Shaping a minibinder for a Bacillus DUF1036 protein

The starting design is a 63-residue minibinder with three helices and many acidic side chains. It has no reliably predicted way of sitting on its target, a DUF1036 domain-containing protein from Bacillus.

Target sequence: MPLHFRNDTGKTIWLAIGYSDNNCTNDPWRKEGWWKINPRSNVTVYTGPTKNRYFYYYAYTTNHENVWNGNYQVDLPSHVFSRCWSEPGGERVGMKELRATADDYTMELYIK

Starting design: MDETLEEFLEFLEEFYEAYAAAEDREEADEVMAEYFRRVPDLDDEEQQIYRAFVRALDREVFQ

Predicted starting complex, target first:
């Protein structure tokens, strides 16, 4: 069941995600970006099982005025990508962890 | 067919041809960067097609 991200701001959000992928042999996680989320809109970023699973994300508003980051370090290219987590290249950032507690899970991004 | 969707599919075809011509990962990344700058605004359906397309490029041309 899908994972969605909702942009609850008036700004454009750029989003990268991490999810479990057994096709990645060194570290069984995949990273993907960049999803553009228009103001007050959402996007479906993952269509597989969500309930009780862990996902990772890094997001920023245009000009990096607002950033959603955390402690899970990863290299993210500045261009569109879908790669295994351990692949080097790009800017090293910290992703935030989330645990999807339901099927059809939405993570809301807002400015406090 | 929606003209906007047709334009998007032509963009993907051009992208694929450039990516398939790349000789190594560095050249492929340059193609990714070029076509990321050129990506139009996408509706929900186009976004899903685009993401599936990007995953397929990475898996089928380079491992």
């Amino acid at each position: 069941m899908p994972l969605h991200f909702r942009n609850d701001t008036g700004k454009t959000i750029w989003l990268a995600i991490g999810y479990s992928d057994n096709n990645c042999t060194n570290d069984p996680w995949r990273k993907e970006g960049w999803w553009k989320i228009n103001p007050r809109s959402n996007v479906t970023v993952y269509t597989g099982p969500t309930k009780n699973r862990y996902f990772y994300y890094y997001a920023y508003t245009t000009n990096h005025e607002n950033v959603w980051n955390g402690n899970y370090q990863v290299d993210l290219p500045s261009h569109v990508f879908s790669r295994c987590w351990s692949e080097p290249g790009g800017e090293r950032v910290g992703m935030k962890e989330l645990r999807a507690t339901a099927d059809d899970y939405t993570m809301e991004l807002y400015i406090k | 067919m929606d003209e906007t969707l047709e334009e998007f599919l032509e963009f993907l075809e051009e992208f694929y041809e450039a990516y398939a011509a790349a000789e190594d990962r560095e050249e492929a990344d340059e193609v990714m960067a070029e076509y990321f700058r050129r990506v139009p605004d996408l509706d929900d359906e186009e976004q899903q097609i685009y993401r599936a397309f990007v995953r397929a490029l990475d898996r089928e041309v380079f491992q």

All structures and effects on binding described here are computed, not measured at the bench. Substitutions are always in the binder, and each design is built from the best design so far and compared with it.

Following R25E+R59Y, how does the binder compare with the starting design? It is predicted to bind worse. The charge at position 25 in helix 2 is reversed, and a basic residue in helix 3 becomes aromatic. With no dependable placement before or after, contacts cannot explain the drop.

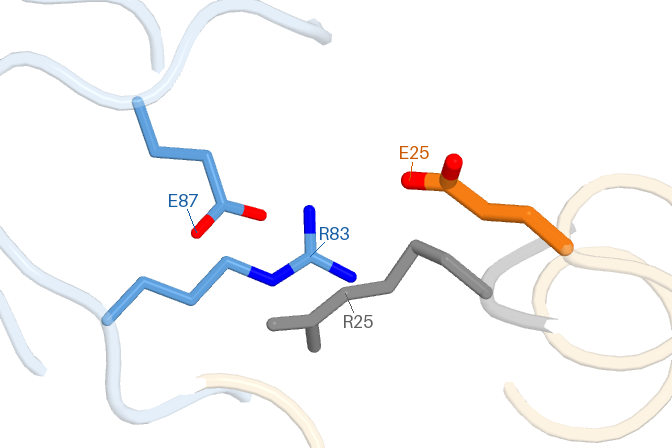
R25E near target R83 and E87, with the old side chain in gray, the new one in orange and target residues in blue. These views use one predicted model apiece and draw its polar contacts as dashes; some don't hold up in repeat predictions, and the text doesn't count them.

Is D29H+Q48S+R59K a gain-of-affinity combination? No, predicted affinity falls. Helix 2 loses an acid, while helix 3 gets a shorter polar residue and a different base. The binder still finds no clear site.

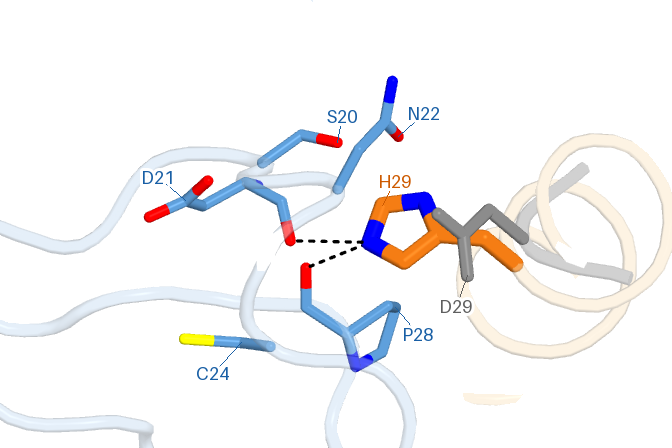
D29H near target D21, N22 and P28, with the old binder superimposed on the new pose.

Would a Q48M variant bind better or worse? Neither; the prediction is about the same. Methionine offers a nonpolar chain in place of an amide in helix 3, but the placement stays uncertain, and the starting design is kept.

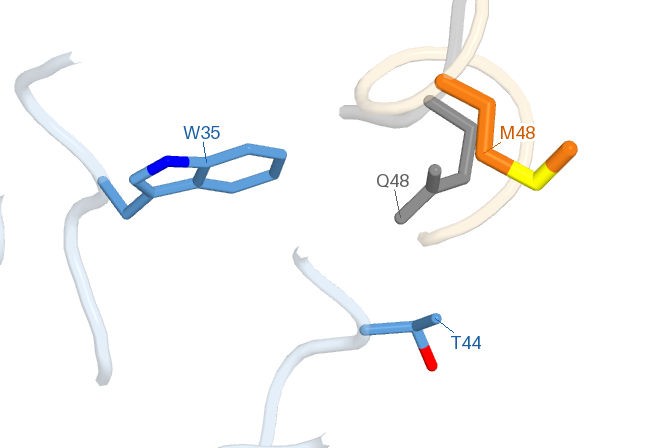
Q48M beside target W35 and T44.

Does M32R impair binding? Yes, in the model it does. A hydrophobic residue in helix 2 becomes charged. Arginine is harder to bury than methionine, which may matter, although there are no trustworthy contacts to confirm it.

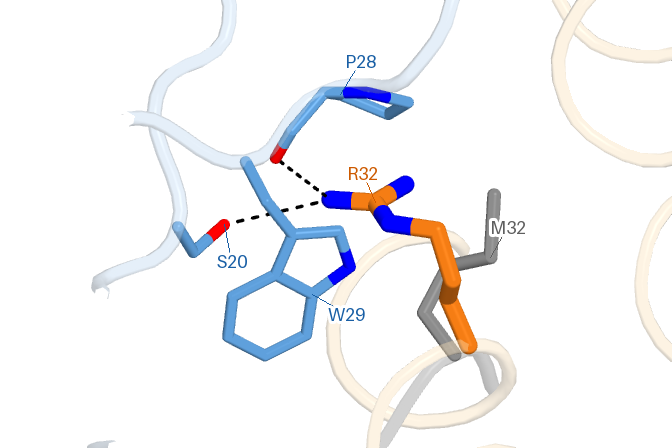
M32R near target S20, P28 and W29, with the old binder overlaid on the new pose.

How does the binder fare after D29G+R59E? Its predicted binding is weaker. Glycine tends to loosen a helix, and R59E adds acid to an already acidic protein. Either could contribute, but the position on the target remains unresolved.

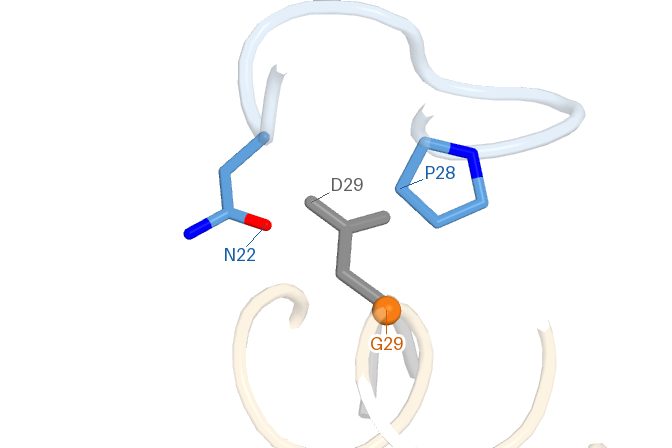
D29G near target N22 and P28, with the old binder superimposed on the new pose.

Does F36L+R51K raise affinity? No, computed affinity drops. Helix 2 gives up an aromatic ring, and position 51 in helix 3 keeps its positive charge on a smaller group. No firm interface emerges to show which matters.

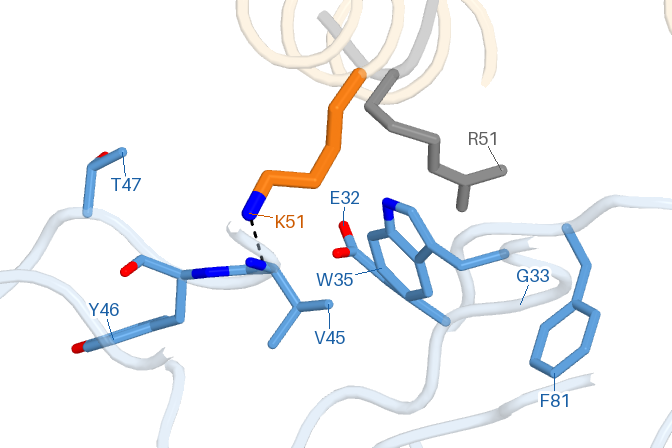
R51K near target E32, G33, W35 and F81.

Is a D29N+A33I variant a better or worse binder? Worse, according to the prediction. Both substitutions are in helix 2, one removing a charge and the other adding branched hydrophobic bulk. The binder remains without a settled position.

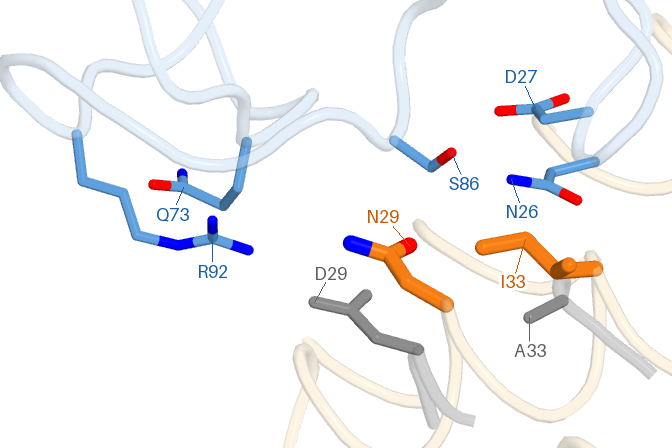
D29N+A33I near target N26, D27 and R92, with the old binder overlaid on the new pose.

Does D29N+F36W+R55A harm binding? No, predicted binding is about level, although the binder now takes a defined position. In helix 2, N29 hydrogen-bonds to target R83, and W36 rests against target W14, W34, H79 and V80, a patch that plausibly suits a large ring. In helix 3, A55 only grazes target E32 and S82. These contacts bring no clear overall gain, so the starting design stays.

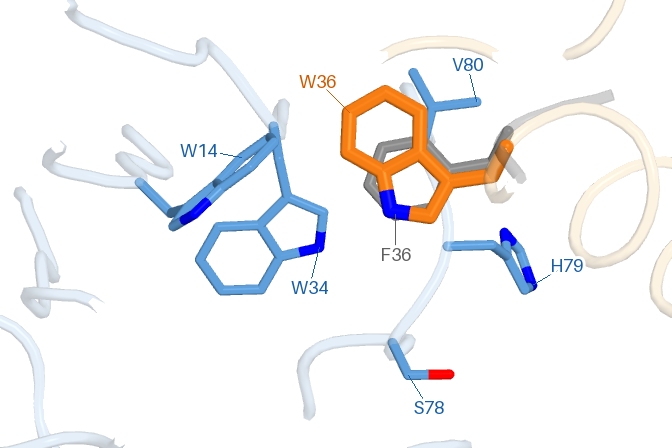
F36W among target W14, W34, H79 and V80.

Following D29R+D41Y+Q48N, how does the binder compare? It is expected to bind less well. An acid in helix 2 becomes basic, an acid in the following loop becomes aromatic, and an amide in helix 3 is shortened. The placement is too uncertain to supply a reason.

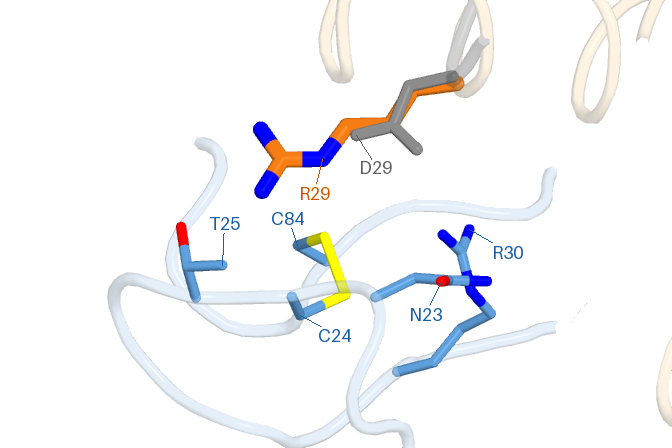
D29R near target N23, T25 and R30, with the old binder superimposed on the new pose.

Is D29N+A33P a gain in affinity? No, modelled affinity is reduced. Proline lacks the backbone NH that a helix needs and may distort helix 2. That is an inference from general chemistry, since no reliable contacts are available.

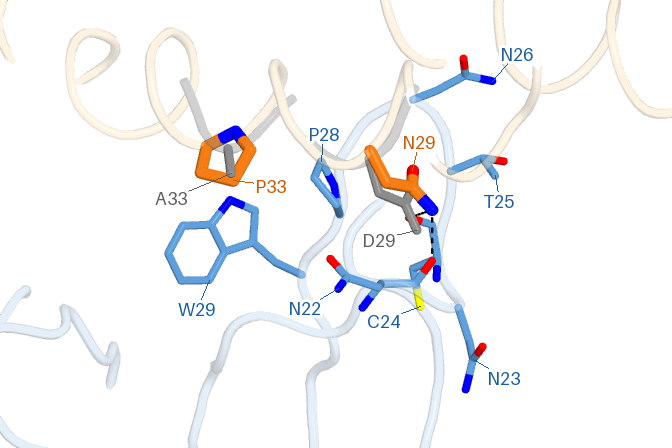
D29N+A33P near target N23, P28 and W29, with the old binder overlaid on the new pose.

Would an R25K variant bind better or worse? It is predicted to be much the same. The swap preserves a long, positive side chain in helix 2 and leaves the placement unsettled. It is not carried forward.

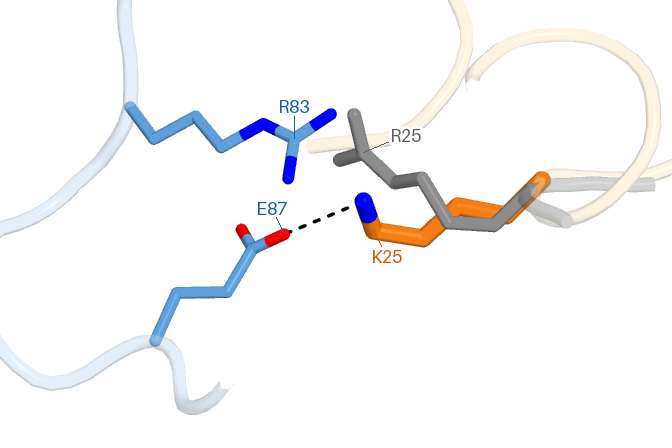
R25K near target R83 and E87.

Does Q48W impair binding? No, the computed binding is comparable. As with methionine, a more hydrophobic residue at this helix 3 position fails to anchor the binder, and it is not kept.

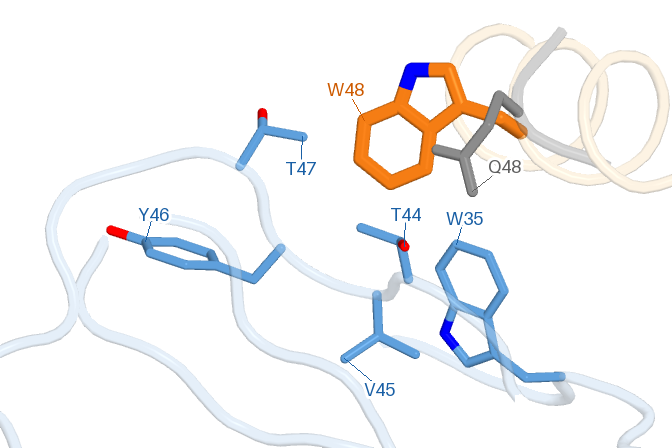
Q48W beside target W35, T44 and T47.

After R25Y+F36Y, where does the binder stand? It is predicted to bind comparably. Helix 2 loses a positive charge, and its ring at position 36 gains a hydroxyl. No definite interface forms, and neither substitution is retained.

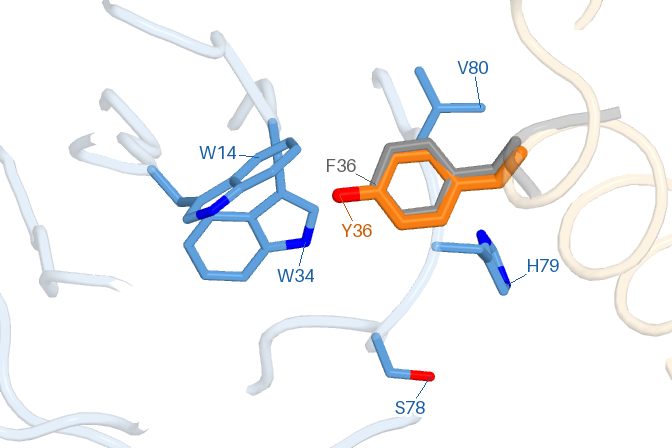
F36Y near target W14, W34, H79 and V80.

Does R25Y on its own increase affinity? No, predicted affinity decreases. Comparison with the previous design suggests that F36Y offsets the cost of R25Y, though neither design sits firmly enough to show how. The starting design is still the best design so far.

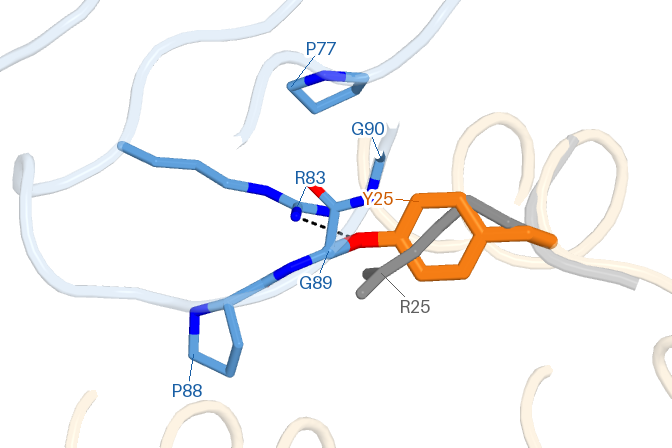
R25Y near target P77, R83 and P88, with the old binder superimposed on the new pose.

Is an R51F variant a better or worse binder? Far better, in the prediction. The binder goes from an uncertain placement to a defined one, with F51 of helix 3 lying against target E32, G33, W34, W35 and V80. Glycine has no side chain, so G33 probably leaves room for a flat ring between its bulkier neighbours. Phenylalanine can cover that surface without burying a charge, as arginine or lysine would have to. This single substitution earns the credit and is carried forward.

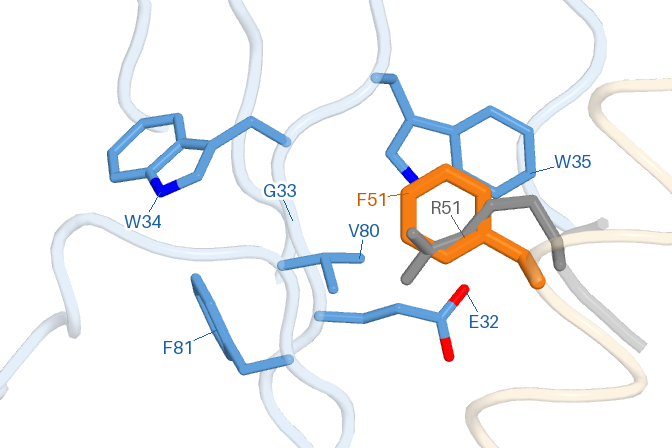
R51F against target G33, W34, W35 and V80.

Does M32L+D58E impair the binding of this new best design? No, predicted binding improves greatly. In helix 2, L32 touches target H79 and V80 just as methionine did. In helix 3, D58 had a salt bridge to target R30 and lay against S82 and R83, but was also close to the like-charged E87. The longer E58 forms a salt bridge to R83 instead, hydrogen-bonds to the backbone of S82, and no longer crowds E87.

Elsewhere, binder D44 gains contact with target V43 and a hydrogen bond to T44, while binder R55 loses its hydrogen bond to target Y19. Better charge pairing at position 58 is a plausible explanation, but leucine may also contribute. Both substitutions are kept.

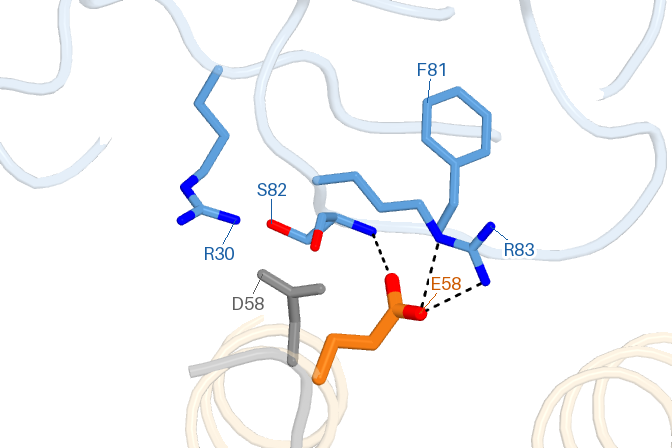
D58E beside target R30, S82 and R83.

Following R25K+F36I+E58D, how does the binder compare with the best design so far? It is predicted to bind far worse. K25 keeps the salt bridge to target E87 and sheds arginine's unfavorable closeness to R83. However, F36 had covered target W14, W34, H79 and V80, and I36 makes no lasting contact. D58 touches only S82, giving up the backbone hydrogen bond and the salt bridge to R83.

Binder L32 also loses target V80, and binder D44 loses its hydrogen bond to T44. The smaller side chains at 36 and 58 are the likely causes, though their shares cannot be separated. None of the three substitutions is kept.

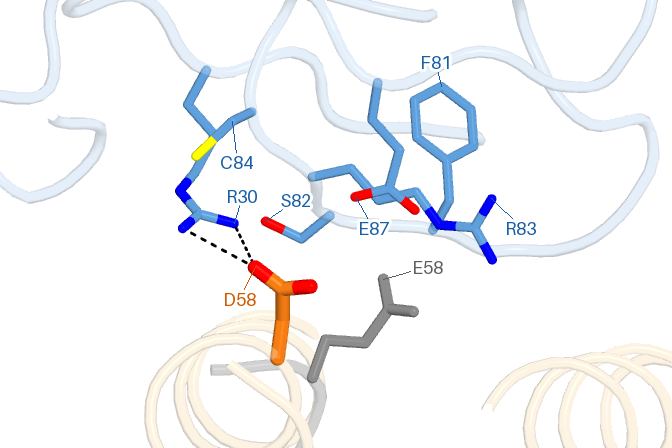
E58D near target R30, S82, R83 and E87.

Is T4S+E7R+Q48R a gain-of-affinity combination? Yes, predicted affinity improves. Positions 4 and 7 in helix 1 make no persistent contact with the target before or after. Q48 touched only target T44, whereas R48 also reaches W35, and arginine's long chain and flat charged tip generally suit a tryptophan face. Binder R55 regains its hydrogen bond to target Y19 and now lies against R30, while binder D44 loses a hydrogen bond to T44.

R48 is the most direct candidate for the gain, but the helix 1 substitutions could act through stability or overall charge. All three are kept.

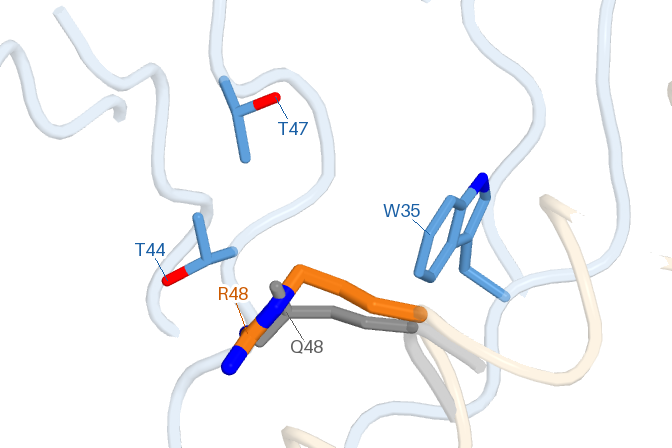
Q48R beside target W35, T44 and T47.

The best design overall carries T4S+E7R+M32L+Q48R+R51F+D58E. It has a confidently modelled interface and is predicted to bind far better than the starting design.

Final design: MDESLERFLEFLEEFYEAYAAAEDREEADEVLAEYFRRVPDLDDEEQRIYFAFVRALEREVFQ

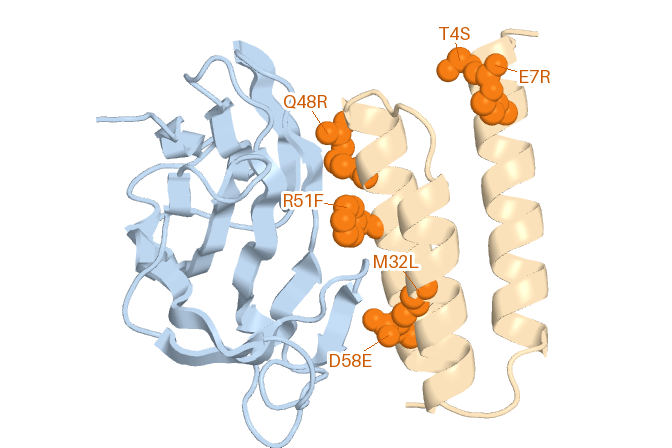
The final complex, with the target in pale blue, the binder in pale orange and the side chains that differ from the start as orange spheres.

The predictions favor a hydrophobic center supplied by binder helices 2 and 3. Its best-supported feature is phenylalanine at 51, over target G33, W34, W35 and V80. An aromatic ring at 36 covers target W14, W34, H79 and V80. Binder L32, Y50 and V54 also gather around target V80, making that residue a focus for nonpolar side chains.

Around this center, the modelled interface favors matched charges with enough reach. Binder E58 and D29 pair with target R83, binder R25 with target E87, binder R55 with target E32, and binder D41 with target K36. Binder Q47 and R48 lie against target W35, while binder Q47 and D44 hydrogen-bond to the target backbone at K36 and T44.

The predictions argue against a basic residue at 51, arginine at 32, and glutamate or tyrosine at 25, where a positive side chain suits target E87. With less certainty, because these were changed alongside other residues, they also disfavor an aliphatic residue at 36, the shorter aspartate at 58, and glycine or proline within helix 2.